Mutating a minibinder against a Fibrobacteraceae addiction module antidote protein

The binder covers a mostly helical surface of an addiction module antidote protein from Fibrobacteraceae, where exposed leucines lie among acidic side chains, with a few basic residues nearby. All structures and binding outcomes described here come from computation, and none has been measured.

Target sequence: MKSMKKRDAEVTDLDVADLLKTEEDVILLLEEALAANDPVLWQRCLEHAARSAGMAKIAKKAGLNRESLYKALKEDAHPRFDTVMRVLKAMGLKLVIAPCVAEKKTRYSAKRGGVKR

Starting binder, 73 residues: MSEKEEILEFVKNSLGKEGAEEFAELVKNIKTNKDTMKVLEFLFKGIREEDDEDKKDGYRKALIMFLRYFMNQ

Here is the predicted structure of the unmutated complex.
Amino acid sequence: MKSMKKRDAEVTDLDVADLLKTEEDVILLLEEALAANDPVLWQRCLEHAARSAGMAKIAKKAGLNRESLYKALKEDAHPRFDTVMRVLKAMGLKLVIAPCVAEKKTRYSAKRGGVKR
Amino acid sequence: MSEKEEILEFVKNSLGKEGAEEFAELVKNIKTNKDTMKVLEFLFKGIREEDDEDKKDGYRKALIMFLRYFMNQ
């Protein structure tokens, strides 16, 4: 496939922020991109999600200046993992670890009582 | 061969007849960013609502293929 799509020029202005209308959309996007095992795509998705939530707000919550956050999330950047975790936390999200095989039943018991007190 | 054709062929074999036809119609009508959003919303809906795990996985893979195709700017 050529990288040049004449017709696609009308679609090249895809604004992922319009797609990410809810937190659930953000979670779905990030989870699917992560499951695809494509770090570059996932980073691009994270950048779009941070922009939809407000780059300045996310940077402040993550303890970063806005310029540093922009640089860290650009498609050609290689952010440190601790930076990625701080951005996710600033967005109200966290990473969870799950087995790749069907052993997810070990957490079947609902310890989801949330606040225990 | 082309990425667009690969996506359409994958969808035809993965989403079931109705899902594949709806996806193809949405893709056929893409002219603006809003049209592209409709495709992504369709895929998100499939991932959320499909009870058949194989078809749900089809929606997941179609989403990733589509994002790679359109976010490659």

The starting binder meets this surface mainly with helix 3 and helix 4. Each variant is built on the reference, meaning the best design so far, and compared with it. The starting binder is the first reference.

Variant 1 changes T to V at position 32, E to A at position 41 and M to I at position 71. It is a much poorer predicted binder, with no reliable placement on the target. In the reference, the binder's loop residue T32 only grazes target E10, but E41 in helix 3 forms a salt bridge with target K21, and M71 in helix 4 lies against target V16, R44, C45 and H48. Alanine cannot make that bridge, and branched isoleucine may fit poorly where methionine reaches in.

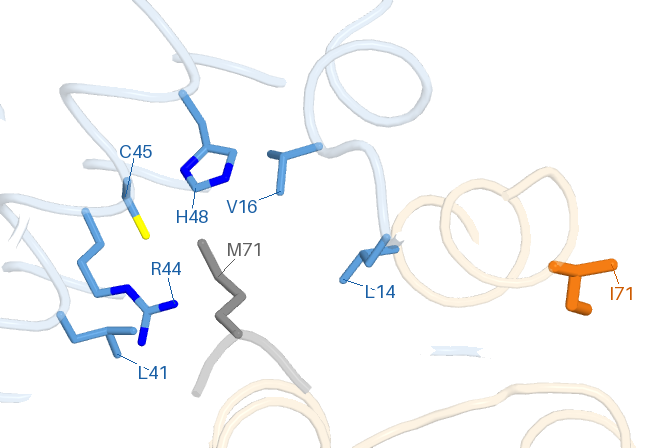
M to I at binder position 71 is overlaid near target R44, C45 and H48, with the old side chain gray, the new one orange and target residues blue. In every panel, a dashed line is a polar contact in that particular model; the text follows the consensus of the predictions, so the two can differ.

Variant 2 combines N to V at position 33, R to H at position 60 and M to D at position 71. The modelled interaction gets far weaker, and the docking is again uncertain. Valine cannot keep the hydrogen bond from binder N33 to the backbone of target D13. Histidine, short and mostly neutral, is unlikely to replace the salt bridge from binder R60 to target E32, and aspartate brings a charge to a site where methionine packs. Any of these could be responsible.

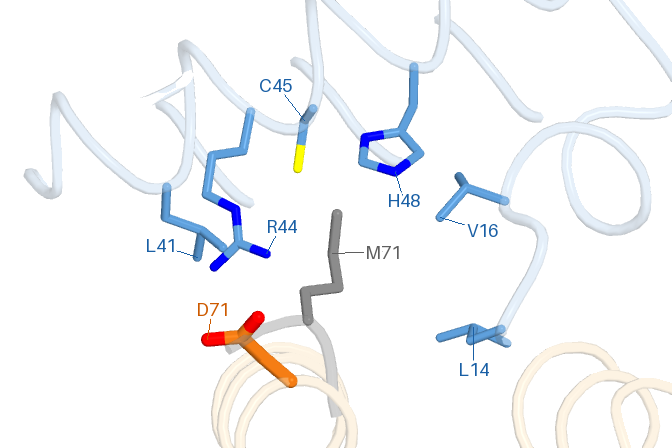
An overlay shows M to D at binder position 71 beside target V16, R44, C45 and H48.

Variant 3 carries E to L at position 41, R to E at position 68 and F to M at position 70. These mutations are expected to hurt, and no dependable pose emerges. Leucine gives up the bridge to target K21, and methionine replaces a ring resting on target V11. Binder R68, in helix 4, pairs with target D38, so glutamate there could turn attraction into repulsion.

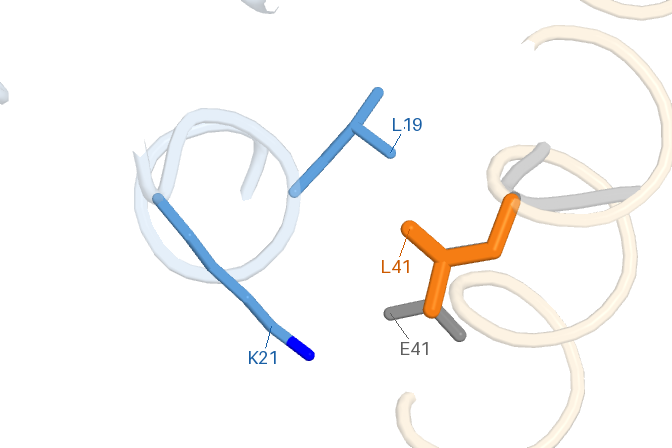
E to L at binder position 41 is overlaid near target L19 and K21.

Variant 4 makes E to Q at position 41 and K to E at position 61. The modelled interface improves, and this becomes the reference. The binder shifts, and its Q41 hydrogen bonds to target D25 in place of the bridge to K21, which is evidently dispensable. A neutral amide can donate a hydrogen bond to an aspartate that glutamate would repel, a plausible source of the gain. Binder position 61 goes from no steady contact to brushing target Y108, while binder M71 loses target V16.

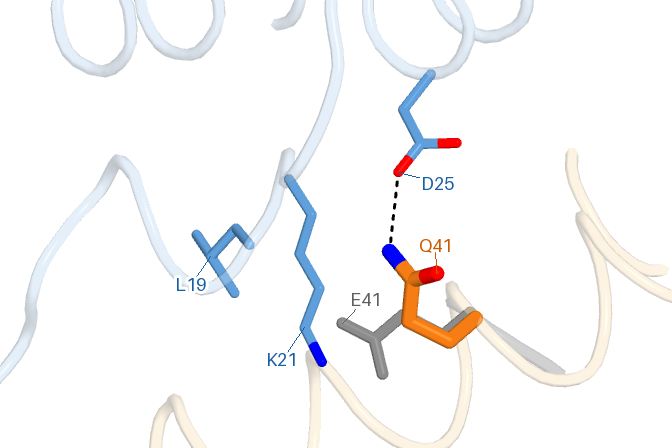
An overlay shows E to Q at binder position 41 with target L19, K21 and D25.

Variant 5 pairs F to V at position 44 with R to H at position 60. The pair is computed to be strongly unfavorable, leaving no trustworthy pose. Binder F44, in helix 3, spreads over target L20, D25, L28 and L29, a patch that valine is probably too small to cover. The bridge from binder R60 to target E32 is also put at risk, and any relief from removing a positive charge near target R107 does not compensate.

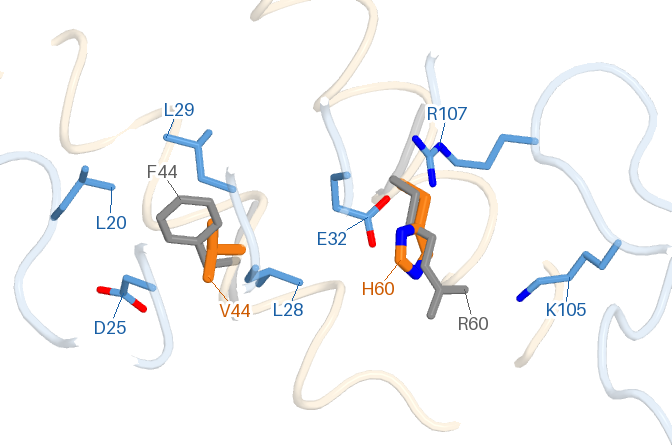
F to V at binder position 44 and R to H at position 60 are overlaid near target L20, D25, L28, L29 and E32.

Variant 6 introduces R to E at position 48 and R to S at position 68. Predicted binding falls sharply, and the binder has no clear placement. Its R48, in helix 3, normally bridges to target D25, hydrogen bonds to the backbone of E24 and lies along E24 and L28. Glutamate would face those acids with a like charge, while serine at 68 cannot form the bridge to target D38.

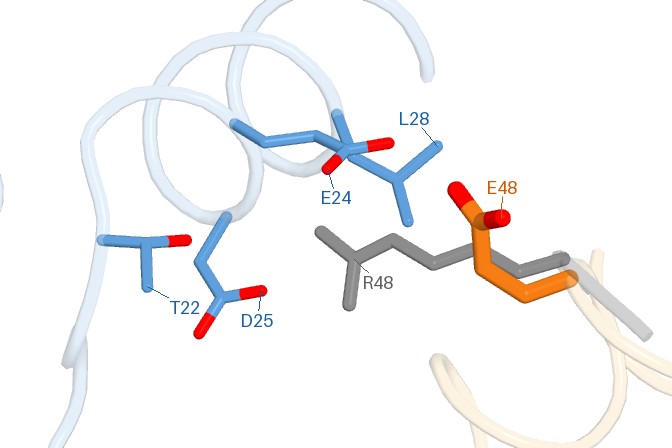
An overlay shows R to E at binder position 48 beside target E24, D25 and L28.

Variant 7 has M to A at position 37 and Y to W at position 69. It is a better predicted binder and takes over as the reference. Binder M37, in helix 3, lies against target D18, L19 and K21, whereas alanine touches only L19 in an adjusted pose. The smaller side chain may let the helix settle more comfortably. Neither aromatic residue at 69 contacts the target steadily, so any contribution from there is likely indirect.

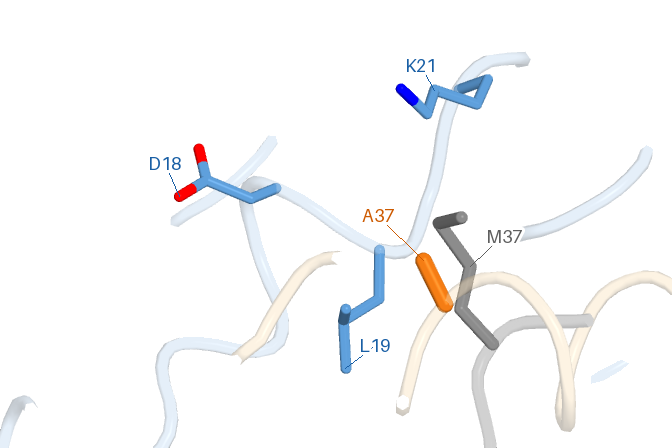
M to A at binder position 37 is shown with target D18, L19 and K21.

Variant 8 changes I to V at position 47, L to F at position 63 and F to Y at position 70. The modelled interaction is about as strong as before, so the reference stays. Binder V47 keeps target L28 and E32, F63 trades E32 for L19 and L29, and Y70 leaves L19 to graze T12. As the pose moves, binder F44 gains target L19, L67 gains L41 and N72 hydrogen bonds to R44. However, binder T36 and A37 lose target L19, and Q41 loses its bond to D25. Gains and losses appear to cancel.

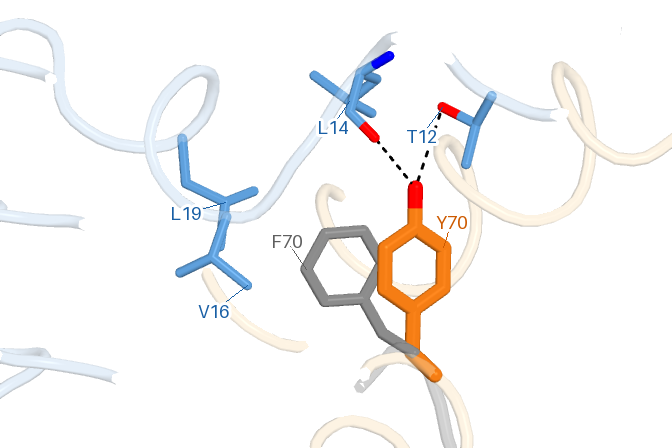
F to Y at binder position 70 is shown with target T12, L14, V16 and L19.

Variant 9 combines N to H at position 33 with R to A at position 48. The modelled interface deteriorates badly. Binder H33 settles against target L14 and D15, where asparagine makes only glancing contacts. Alanine at 48, however, loses the bridge to target D25 and the backbone bond to E24, and scarcely reaches L28. The pose shifts and binder Q41 also lets go of D25, so the loss of this polar cluster is the likeliest explanation.

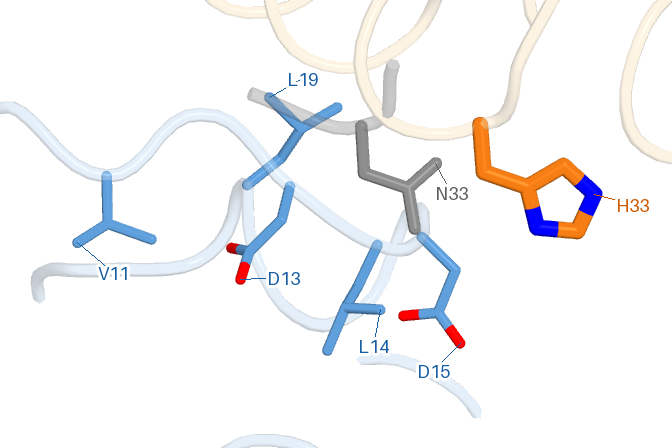
N to H at binder position 33 is shown with target V11, L14, D15 and L19.

Variant 10 carries K to L at position 31, T to I at position 36 and R to K at position 60. Together they are computed to be unfavorable. Binder loop position 31 loses only a faint touch on target E10, I36 still rests on target L19, and K60 retains both the packing and the bridge with target E32. The pose moves, but these contacts do not explain the decline.

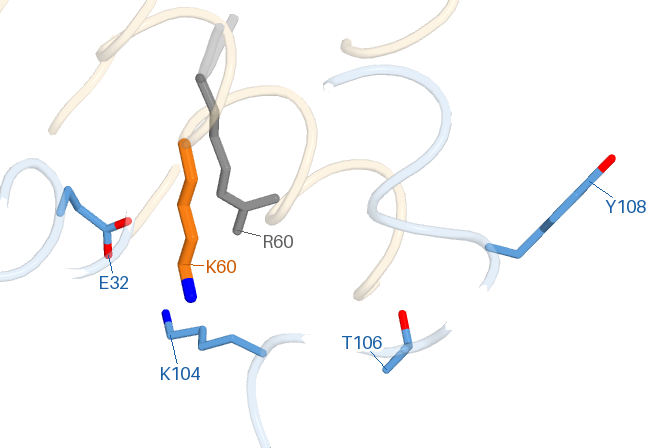
R to K at binder position 60 is shown with target E32, K104, T106 and Y108.

Variant 11 makes I to V at position 64 and Q to E at position 73. The modelled interaction gets weaker. Binder I64, in helix 4, fits among target E32, A36 and L41, but valine reaches only A36 in the shifted pose. Position 73 has no steady contact either way, which points to the lost packing, although the added negative charge could also matter.

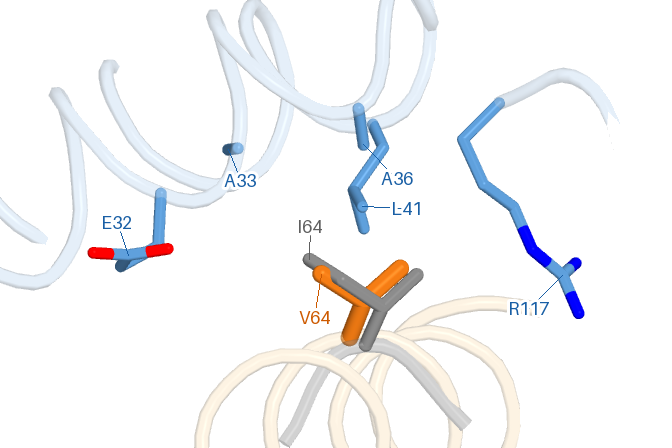
I to V at binder position 64 is shown with target E32, A33, A36 and L41.

Variant 12 pairs Q to H at position 41 with F to I at position 44. The result is a poorer predicted binder. Binder H41 bonds to the backbone of target D18 and L19 instead of to D25, and I44 keeps target D25 and L28 but loses L20 and L29. With the pose altered, binder L63 picks up target L29 and binder L67 picks up L41, apparently without making up the difference.

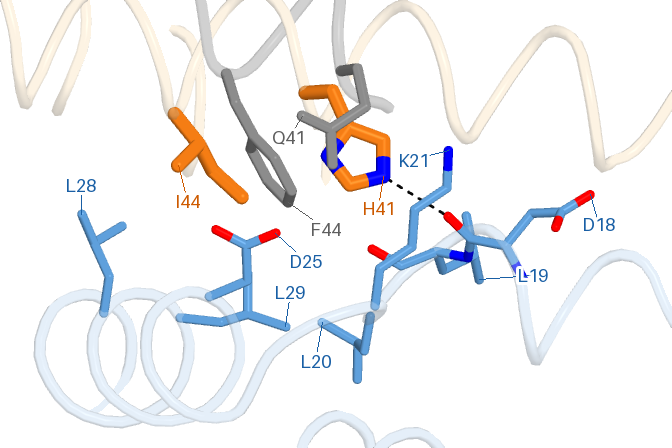
F to I at binder position 44 and Q to H at position 41 are shown with target L19, L20, D25, L28 and L29.

Variant 13 introduces T to Y at position 36 and L to V at position 67. Predicted binding is essentially unchanged, and neither mutation is kept. Binder Y36 has a looser hold on target L19 than threonine does, and V67 exchanges packing on target L29 for light touches on L29, L41 and C45. Both positions seem to tolerate some slack.

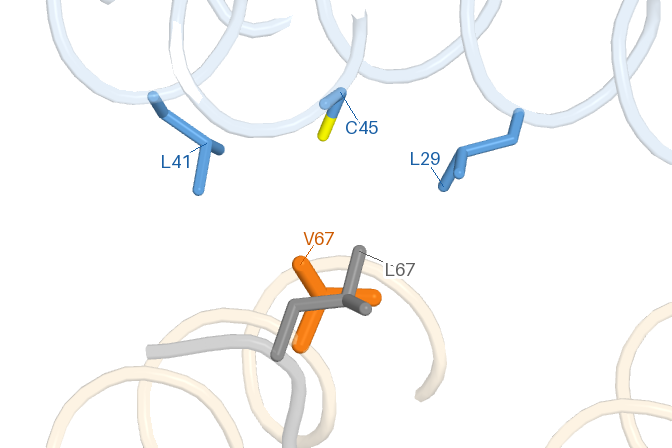
L to V at binder position 67 is shown with target L29, L41 and C45.

Variant 14 has K to E at position 31, F to Y at position 44 and R to Q at position 68. This set is expected to hurt a great deal. Binder E31 drops the slight contact with target E10. Y44 stays on target D25 and L28 but loses L20 and L29, perhaps because a hydroxyl is hard to accommodate among leucines. Q68 still lies on target L41, but holds D38 through a hydrogen bond without the charge pairing.

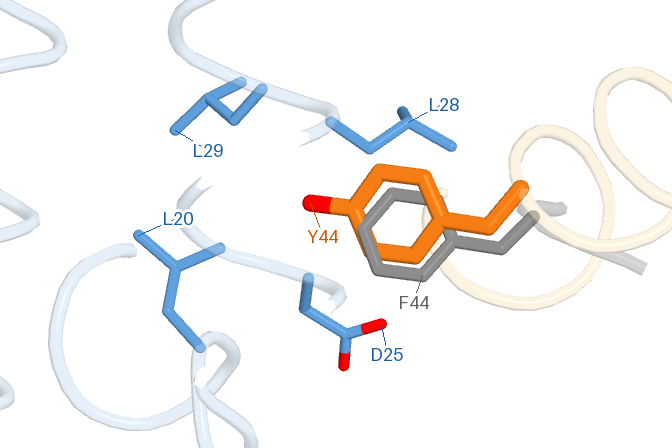
F to Y at binder position 44 is shown with target L20, D25, L28 and L29.

Variant 15 changes F to I at position 44 and L to Y at position 67. The modelled interface deteriorates markedly. Binder I44 again loses target L20 and L29. Y67 keeps target L29, extends to V16, L41, C45 and H48, and hydrogen bonds to H48, while binder L63 gains target L29 and I64 gains A33. Yet binder R68 loses target L41 and M71 loses C45, suggesting that the tyrosine crowds its neighbors. A wider reach at one position need not improve the whole.

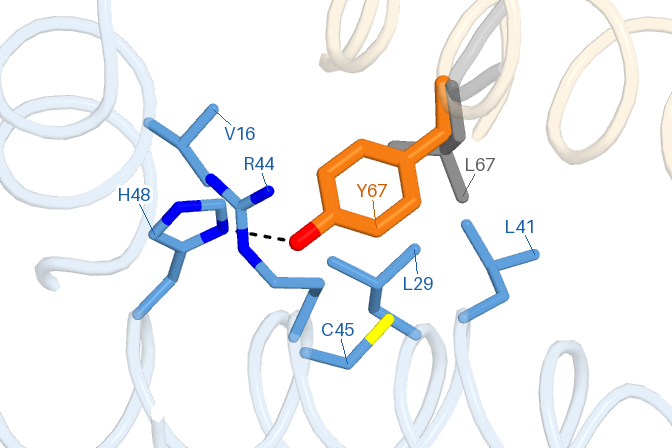
L to Y at binder position 67 is shown with target V16, L29, L41, C45 and H48.

Variant 16 combines L to N at position 67, M to V at position 71 and N to H at position 72. It is a far poorer predicted binder whose pose cannot be trusted. Asparagine puts a polar group where binder L67 meets target L29, and valine probably falls short of the pocket at target R44, C45 and H48. Binder N72 has no steady contact to lose.

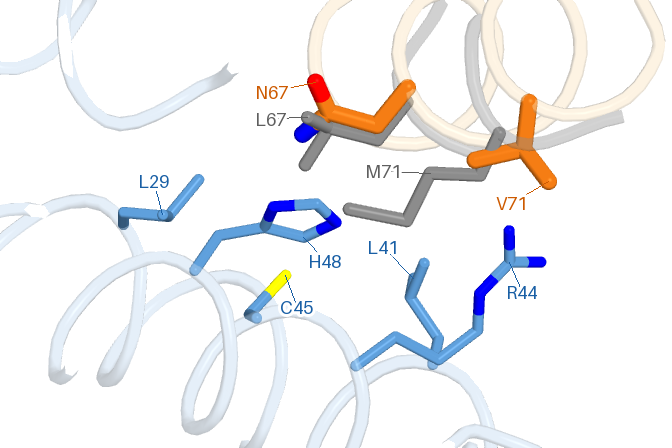
M to V at binder position 71 and L to N at position 67 are overlaid near target L29, L41, R44, C45 and H48.

Variant 17 pairs F to Y at position 44 with R to E at position 68. The modelled interaction gets much weaker, with no convincing placement. The mutations add a hydroxyl at the target's leucine patch and an acid where the binder pairs with target D38. Both changes appear in earlier unfavorable variants, but their separate costs remain unknown.

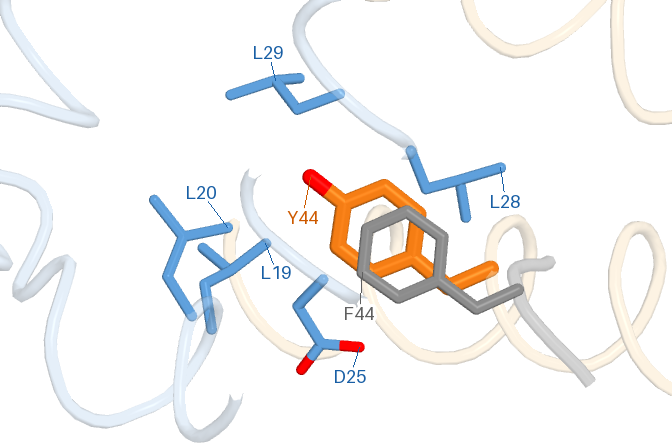
An overlay shows F to Y at binder position 44 with target L20, D25, L28 and L29.

Variant 18 carries E to Q at position 3, E to Q at position 61 and M to F at position 71. The mutations are computed to be favorable, and this becomes the reference. In a shifted pose, binder F71 keeps target R44, C45 and H48 and adds L41, although the backbone hydrogen bond to R44 is gone. The broad ring plausibly fills this pocket better. Binder positions 3, in helix 1, and 61 make no steady contact, but removing their negative charges may also help against an acidic surface.

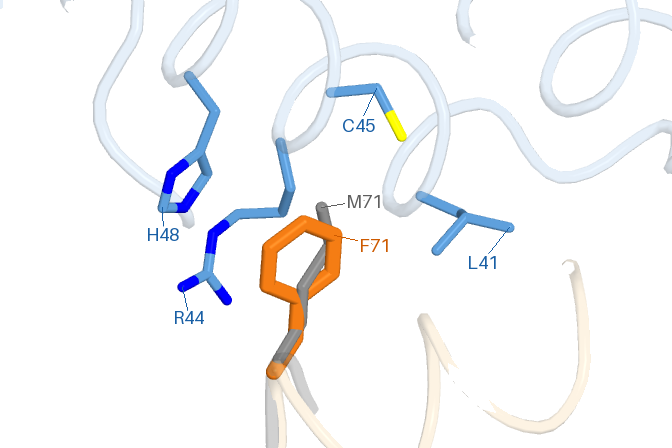
An overlay shows M to F at binder position 71 with target L41, R44, C45 and H48.

Variant 18 is the best design overall, a far better predicted binder than the start, with a confidently modelled interface. It differs from the start by Q3, A37, Q41, Q61, W69 and F71.

Final binder: MSQKEEILEFVKNSLGKEGAEEFAELVKNIKTNKDTAKVLQFLFKGIREEDDEDKKDGYRQALIMFLRWFFNQ

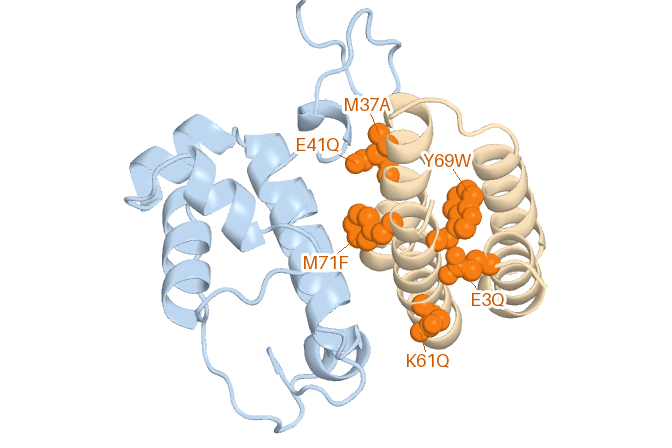
The final complex has the target in pale blue, the binder in pale orange and the side chains that differ from the start as orange spheres.

Every variant changes several positions, so preferences at single positions are inferences. The predictions favor a hydrophobic center, with binder F44 over target L20, L28 and L29, binder I64 against target A36 and L41, and a large nonpolar side chain, best of those tried F71, at target L41, R44, C45 and H48. Binder T36, A37 and L40 cover target L19, with a small residue sufficient at 37. Binder positions 47, 63 and 67 support the center and appear to accept some nonpolar substitutions.

Around that center, the predictions favor arginines facing the target's acids: binder R48 to target D25, R60 to E32 and R68 to D38, with neutral Q41 also bonding to D25. They disfavor removing or reversing those positive charges, using a smaller residue or tyrosine at binder position 44, shortening 64, placing asparagine or tyrosine at 67, and putting a branched or acidic side chain at 71.